The target was the pentacotripeptide-repeat region of a PRORP domain-containing protein from Spermatophyta.

Target sequence: MEFYTTLVQGAMIGYTPDGMEIAQDTLQKMTARGWFLNPRIGSELLTAASGETFGGFTTANYIWDTLQSRGIVPMSSAVEAYYKGLKERDIPENDPRLSQVTRVVNNLQRRFASGRPM

Starting minibinder, 94 residues: SWENLSPGGKMAVLRIGLNLVKAFMIPQFKLNRRRFKAEKRLRKAERQAAEGPTGEIQREIRRAEREIRAVDKVIKKLSKPKGKIARFVLDHLN

Computed backbone of the complex, before any changes:
């Protein structure tokens, strides 16, 4: 629903702890109602949430988990931003979440191997 | 007050609230772009300083850091009223 997606973006912009909490609460209501993130909005929200390290990275993790559970593949730039944010949080290298995200990064790089970066 | 509004009146109040939240997004997008550009300049200057610091490189670092702090201060000012309105809209959207 457009009302909810606009509220998520509007609350999150500015990247204050309170704004990110409101965005997460809104996302949880959307998920409870069976509304799905689309790849473009999901990638934008994931990238934005990955720029903040407060609150235990909770909003970024929630967006990521929602995209994965829905089978939505985010843009590679959003995956890289999320991966960087995870690494900055001193997560153990054997952490299951870090392993999952690393696998996604590797799969995306493998898909574009023939299109080598210039 | 909220309780005294008809269902149509309640929807009108929520629409006004959402439109106010949207109005805050425009200046915050501009501030975010300023911040991003300053961060990009900062990272570039920090890489150059690691290879050989100069007075010019140090001045660029200080300039970028100052811009980031100035932008963050304005973002905080805008985010307080936006957050109150956004929380109200969220709490009453059901």
């Amino acid at each position: 629903m457009e009302f909810y997606t606009t509220l998520v973006q509007g609350a999150m912009i500015g990247y204050t702890p309170d704004g990110m909490e409101i965005a997460q609460d809104t996302l949880q209501k959307m998920t409870a109602r069976g509304w799905f993130l689309n790849p473009r909005i999901g990638s934008e929200l994931l990238t934005a949430a990955s720029g903040e390290t407060f609150g235990g990275f909770t909003t970024a993790n929630y967006i990521w988990d929602t995209l994965q559970s829905r089978g939505i593949v985010p843009m590679s730039s959003a995956v890289e931003a999320y991966y960087k944010g995870l690494k900055e949080r001193d997560i153990p290298e054997n952490d299951p979440r870090l392993s999952q995200v690393t696998r996604v990064v590797n799969n995306l790089q493998r898909r574009f191997a023939s299109g080598r970066p210039m | 007050s909220w309780e005294n509004l008809s269902p149509g009146g309640k929807m009108a109040v929520l629409r006004i609230g959402l439109n106010l939240v949207k109005a805050f997004m425009i200046p915050q997008f501009k501030l975010n772009r300023r911040r991003f550009k300053a961060e990009k300049r900062l990272r570039k200057a920090e890489r150059q300083a690691a290879e050989g610091p100069t007075g010019e490189i140090q001045r660029e670092i200080r300039r970028a850091e100052r811009e980031i702090r100035a932008v963050d201060k304005v973002i905080k000012k805008l985010s307080k009223p936006k957050g109150k309105i956004a929380r109200f809209v969220l709490d009453h959207l059901n």

All structures and binding effects here were computed, and would need experiments to confirm them.

## Mutant 1

The binder received R to K at position 15, R to E at position 87 and L to M at position 90. R15 had grazed target F3, R87 had formed a salt bridge with target D25, and L90 had rested against target L7, D25 and T26. Compared with the starting design, the set was predicted to reduce affinity greatly, and was dropped. No reliable complex emerged. E87 may have repelled target D25, though its effect was not isolated.

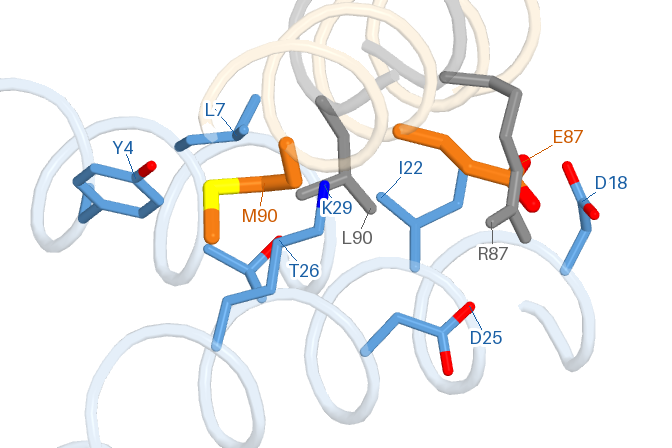
L to M at position 90 and R to E at position 87, overlaid on the earlier pose near target L7, I22 and D25, with old side chains gray, new ones orange and target residues blue. In every panel, a dashed line is a polar contact in that particular model; a bond that most other predictions lack is treated as absent in the text.

## Mutant 2

The mutations were Q to E at position 48, K to L at position 82 and N to D at position 94. Binder K82, on helix 2, had hydrogen-bonded to the backbone of target G10 and I13; Q48 had no lasting contact and N94 only faint ones. Swapping these in left a weaker predicted binder. L82 still touched target G10, but leucine's side chain cannot donate hydrogen bonds, a likely source of the loss.

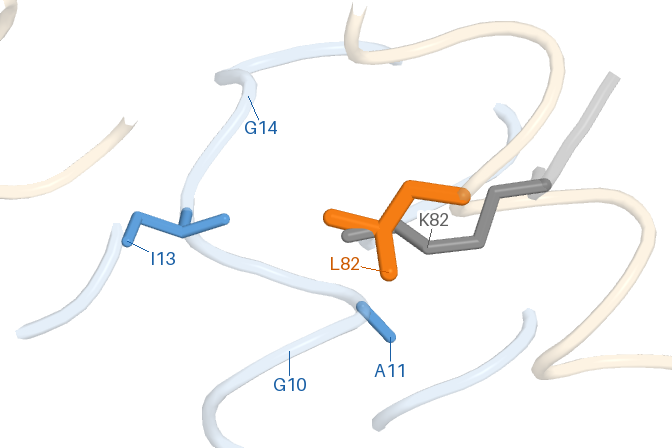
K to L at position 82, beside target G10, A11, I13 and G14.

## Mutant 3

Helix 1 took R to K at position 15, L to Q at position 18 and Q to Y at position 28. R15 had brushed target F3, L18 had covered target F3, T6 and L7, and Q28 had met target I13. The mutant was computed to bind far worse. It could not be placed confidently, so contacts offered no explanation.

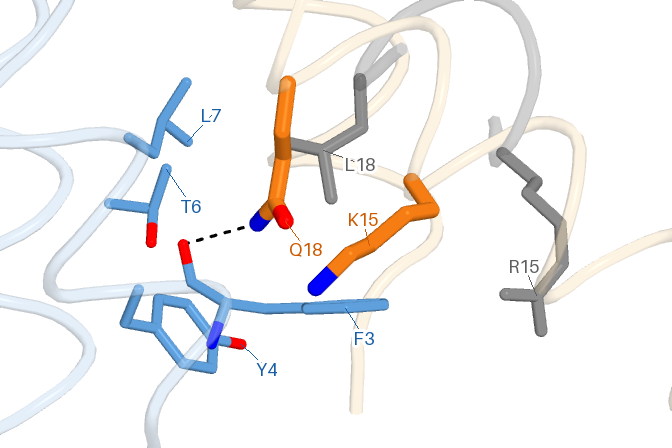
L to Q at position 18 and R to K at position 15, near target F3, T6 and L7.

## Mutant 4

R to I at position 87 came with N to L at position 94. Binder R87 had engaged target I22 and D25, while the terminal N94 had skimmed target Y4, K29 and R33. In this mutant, predicted binding was much weaker than in the running best. No dependable pose was found, leaving it unclear which polar-to-hydrophobic change mattered.

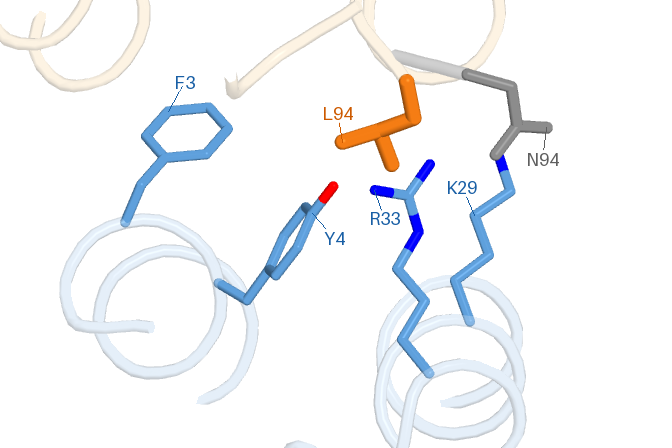
N to L at position 94, near target Y4, K29 and R33.

## Mutant 5

Helix 2 took A to K at position 86 and L to I at position 90. A86 had sat against target I22, and L90 against target L7, D25 and T26. Predicted binding suffered badly, and the complex was uncertain. A long lysine may have crowded the alanine's site, or the beta-branched isoleucine may have fitted poorly.

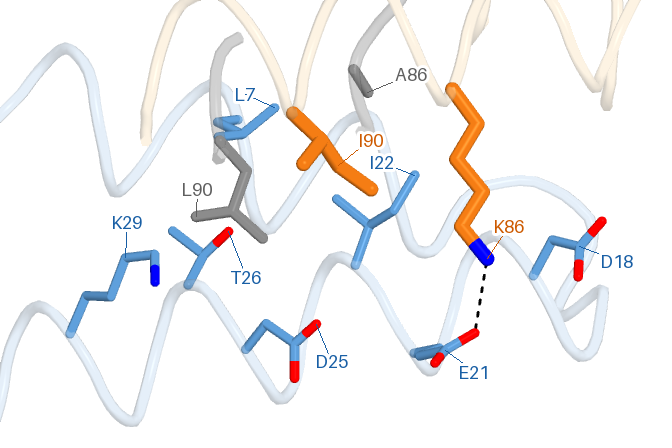
L to I at position 90 and A to K at position 86, near target L7, I22 and T26.

## Mutant 6

This mutant combined V to G at position 21, K to M at position 82 and D to E at position 91. Binder V21 and K82 had both contacted target G10, and D91 had grazed target K29. The combination was predicted to reduce affinity sharply. No trustworthy pose resulted, but losing both valine's bulk and lysine's amino group plausibly loosened the hold around target G10.

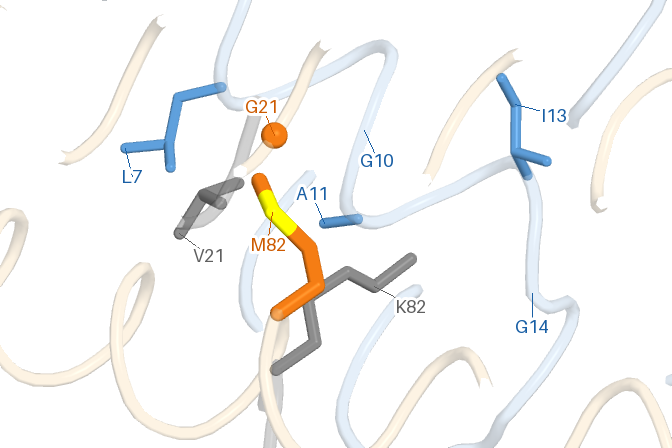
K to M at position 82 and V to G at position 21, around target G10, A11 and I13.

## Mutant 7

L to F at position 18 was paired with L to F at position 93. Binder L18 had lain on target F3, T6 and L7, and L93, in the closing loop, on target F3 and Y4. The swaps left a much weaker binder in the prediction, with no convincing pose. One or both rigid rings may have fitted badly around target F3.

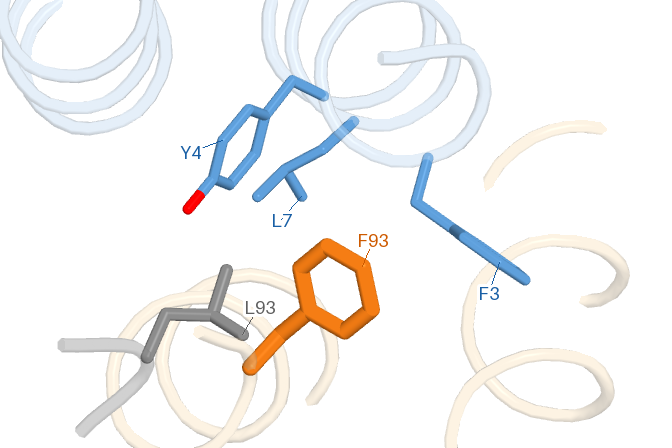
L to F at position 93, beside target F3, Y4 and L7.

## Mutant 8

The mutations were F to K at position 29 and G to D at position 83. Binder F29 had leaned on target I13, while G83 had hardly reached target D18 and I22. The pair made the design bind better in the model, and it became the running best.

D83 hydrogen-bonded to target T16 and the backbone of target G19, and lay against target I22. Binder K29 kept the contact with target I13 and added target T53. Binder N32 gained a hydrogen bond to the target I13 backbone as K82 lost its own. Replacing glycine with a hydrogen-bond acceptor probably helped, though neither mutation was tested alone.

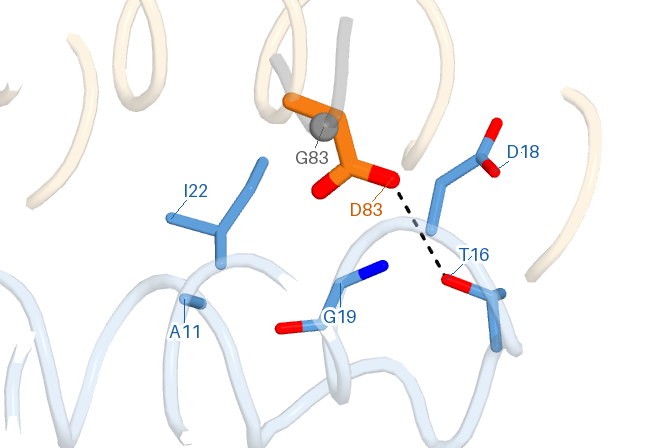
G to D at position 83, near target T16, G19 and I22.

## Mutant 9

The binder took L to W at position 18, L to M at position 90 and N to Y at position 94. L18 had touched target F3, T6 and L7; L90, target L7, D25 and T26; and N94, faintly, target Y4, K29 and R33. Modelled binding was weaker than in the running best.

W18 hydrogen-bonded to the target F3 backbone, and the Y94 backbone to target Y4 and R33. However, W18 lost target L7, binder M11 and L14 left target F3, and binder R15 lost a salt bridge with target E2. The bulky tryptophan may have displaced its neighbours.

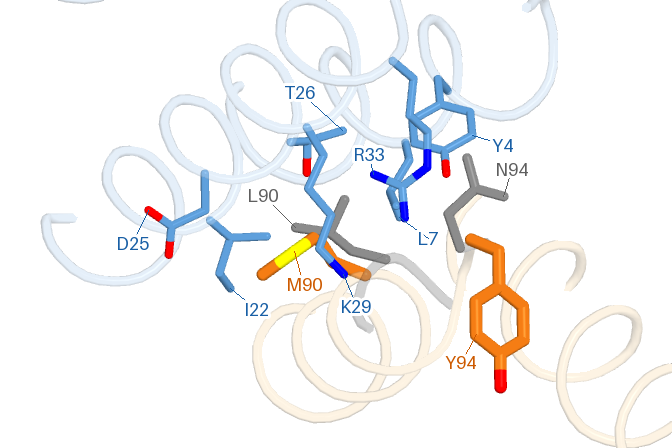
L to M at position 90 and N to Y at position 94, near target Y4, L7, K29 and R33.

## Mutant 10

This mutant carried Q to H at position 28, K to L at position 82 and D to G at position 83. Binder Q28 had touched target I13, K82 had hydrogen-bonded to target G10 and A11, and D83 to target T16 and G19. Predicted binding suffered. H28 still met target I13, but L82 and G83 made none of those hydrogen bonds, which likely explained the decline.

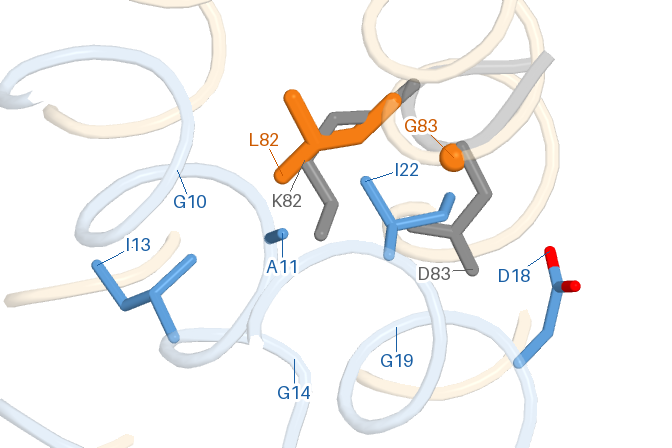
K to L at position 82 and D to G at position 83, near target G10, A11, G19 and I22.

## Mutant 11

Q to M at position 28 came with K to V at position 80. Binder Q28 had rested on target I13, and K80 had no stable partner. The pair was predicted to roughly preserve affinity, and was not kept. M28 took over the same contact and V80 stayed off the interface, consistent with little change.

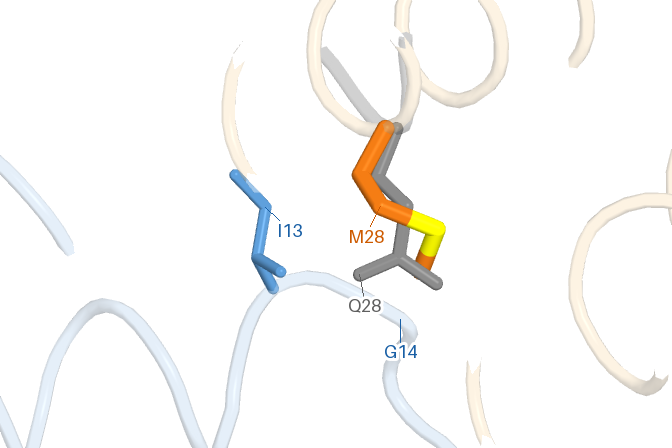
Q to M at position 28, beside target I13 and G14.

## Mutant 12

Helix 1 took L to V at position 14, Q to M at position 28 and F to Q at position 36. L14 had touched target F3, Q28 target I13, and F36 target E52, E88 and R89. Swapping these in gave a stronger predicted binder, the new running best.

V14 and Q36 made no lasting contacts, M28 stayed on target I13, and binder K82 regained its hydrogen bond to that residue's backbone. Removing an aromatic ring from a charged patch may have let the binder settle better, but the contacts did not single out a cause.

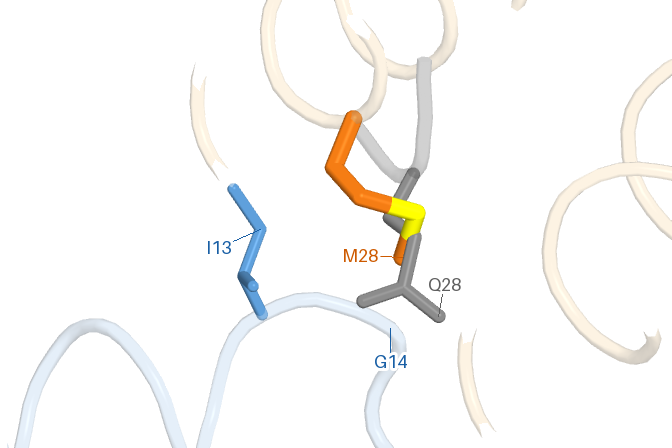
Q to M at position 28, with target I13 and G14.

## Mutant 13

V to A at position 21 was paired with L to M at position 90. Binder V21 had covered target G10, and L90 had nestled among target L7, I22, D25, T26 and K29. Computed binding was far weaker than in the running best.

M90 kept all of leucine's partners, whereas A21 lost target G10. Binder L18, K22 and M25 also lost target F3, T6 and Q9, respectively. This suggested that valine's bulk helped seat helix 1, although methionine at position 90 had appeared only in losing mutants and could not be cleared.

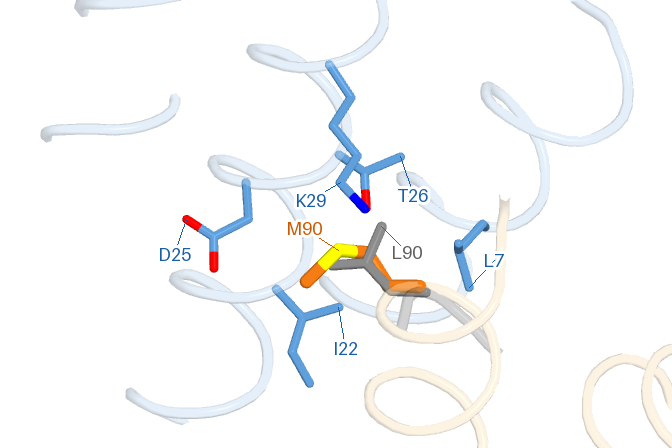
L to M at position 90, among target L7, I22, D25, T26 and K29.

## Mutant 14

The mutations were L to R at position 18 and L to F at position 90. Both leucines had touched target L7, from separate helices. Predicted binding was essentially unaffected, and the running best stood. Neither replacement reached target L7, but R18 retained target F3 and T6, and F90 retained target D25, T26 and K29. Arginine's long aliphatic stem may have partly stood in for leucine.

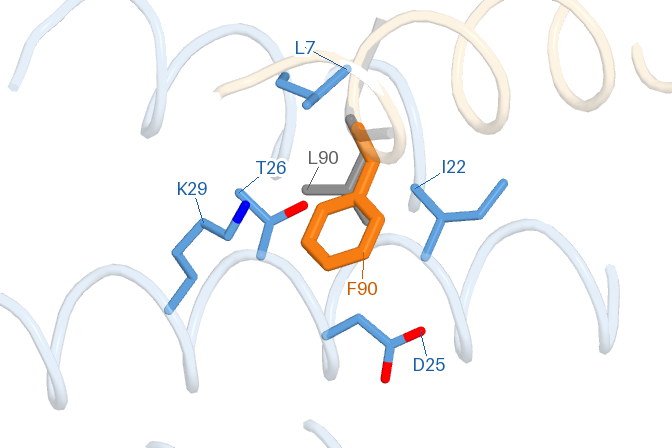
L to F at position 90, near target L7, D25, T26 and K29.

## Mutant 15

L to M at position 18 came with N to V at position 94. Binder L18 had covered target F3, T6 and L7, and the N94 backbone had hydrogen-bonded to target Y4 and R33. The pair was predicted to leave affinity about level, and was not carried forward. These contacts all persisted, probably because methionine resembles leucine in size and backbone bonds need no particular side chain.

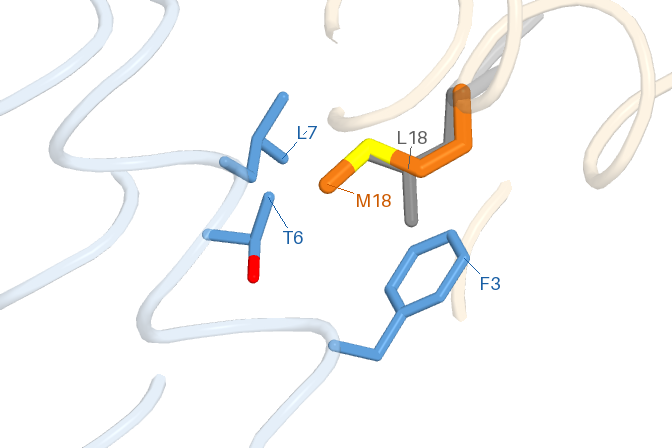
L to M at position 18, beside target F3, T6 and L7.

## Mutant 16

Helix 2 took K to R at position 82 and R to L at position 87. K82 had hydrogen-bonded to the backbone of target G10, A11 and I13, and R87 had engaged target I22 and D25. The swaps left an about equally good predicted binder and were not kept.

R82 made the same backbone bonds, as suits another cationic donor. L87 held target I22 without the salt bridge, and binder D83 lost its bond to target T16. Those links were apparently dispensable here, or offset by new packing from binder N32 and D83.

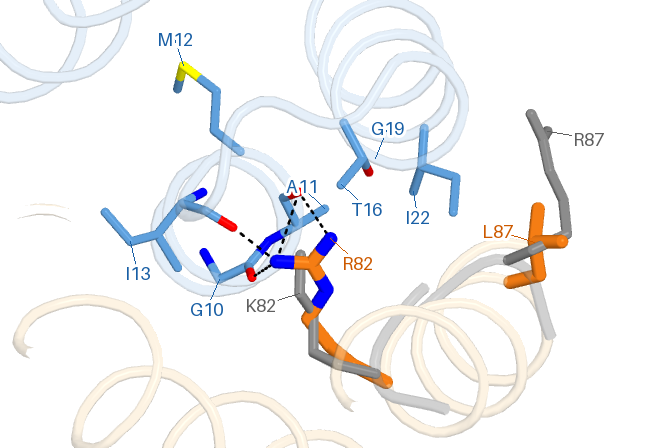
K to R at position 82 and R to L at position 87, near target G10, A11, I13 and I22.

## The overall best

Mutant 12 was the overall best, predicted to bind far better than the start. It carried L to V at position 14, Q to M at position 28, F to K at position 29, F to Q at position 36 and G to D at position 83.

Final sequence: SWENLSPGGKMAVVRIGLNLVKAFMIPMKKLNRRRQKAEKRLRKAERQAAEGPTGEIQREIRRAEREIRAVDKVIKKLSKPKDKIARFVLDHLN

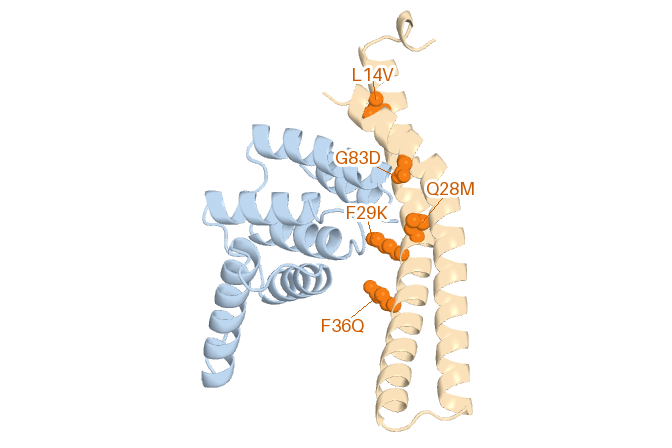
The final complex, with the target pale blue, the binder pale orange and side chains that differ from the start as orange spheres.

## What the target wanted

The predictions favored a cationic hydrogen-bond donor, lysine or arginine, at binder position 82, facing the backbone of target G10, A11 and I13. Beside it they appeared to favor aspartate over glycine at position 83, near target T16. On helix 1, binder L18, V21, M25 and M28 formed a nonpolar strip along target F3 to I13. Binder A86, V89, L90 and L93 covered target Y4, L7, I22 and T26. Methionine or arginine at position 18, leucine at 87, phenylalanine at 90 and valine at 94 were tolerated in the combinations tried.

Because every mutant carried several mutations, preferences at single positions remained inferences. The predictions most consistently disfavored designs with a nonpolar residue at binder position 82, a residue smaller than valine at 21, an aromatic ring at 18 or methionine at 90.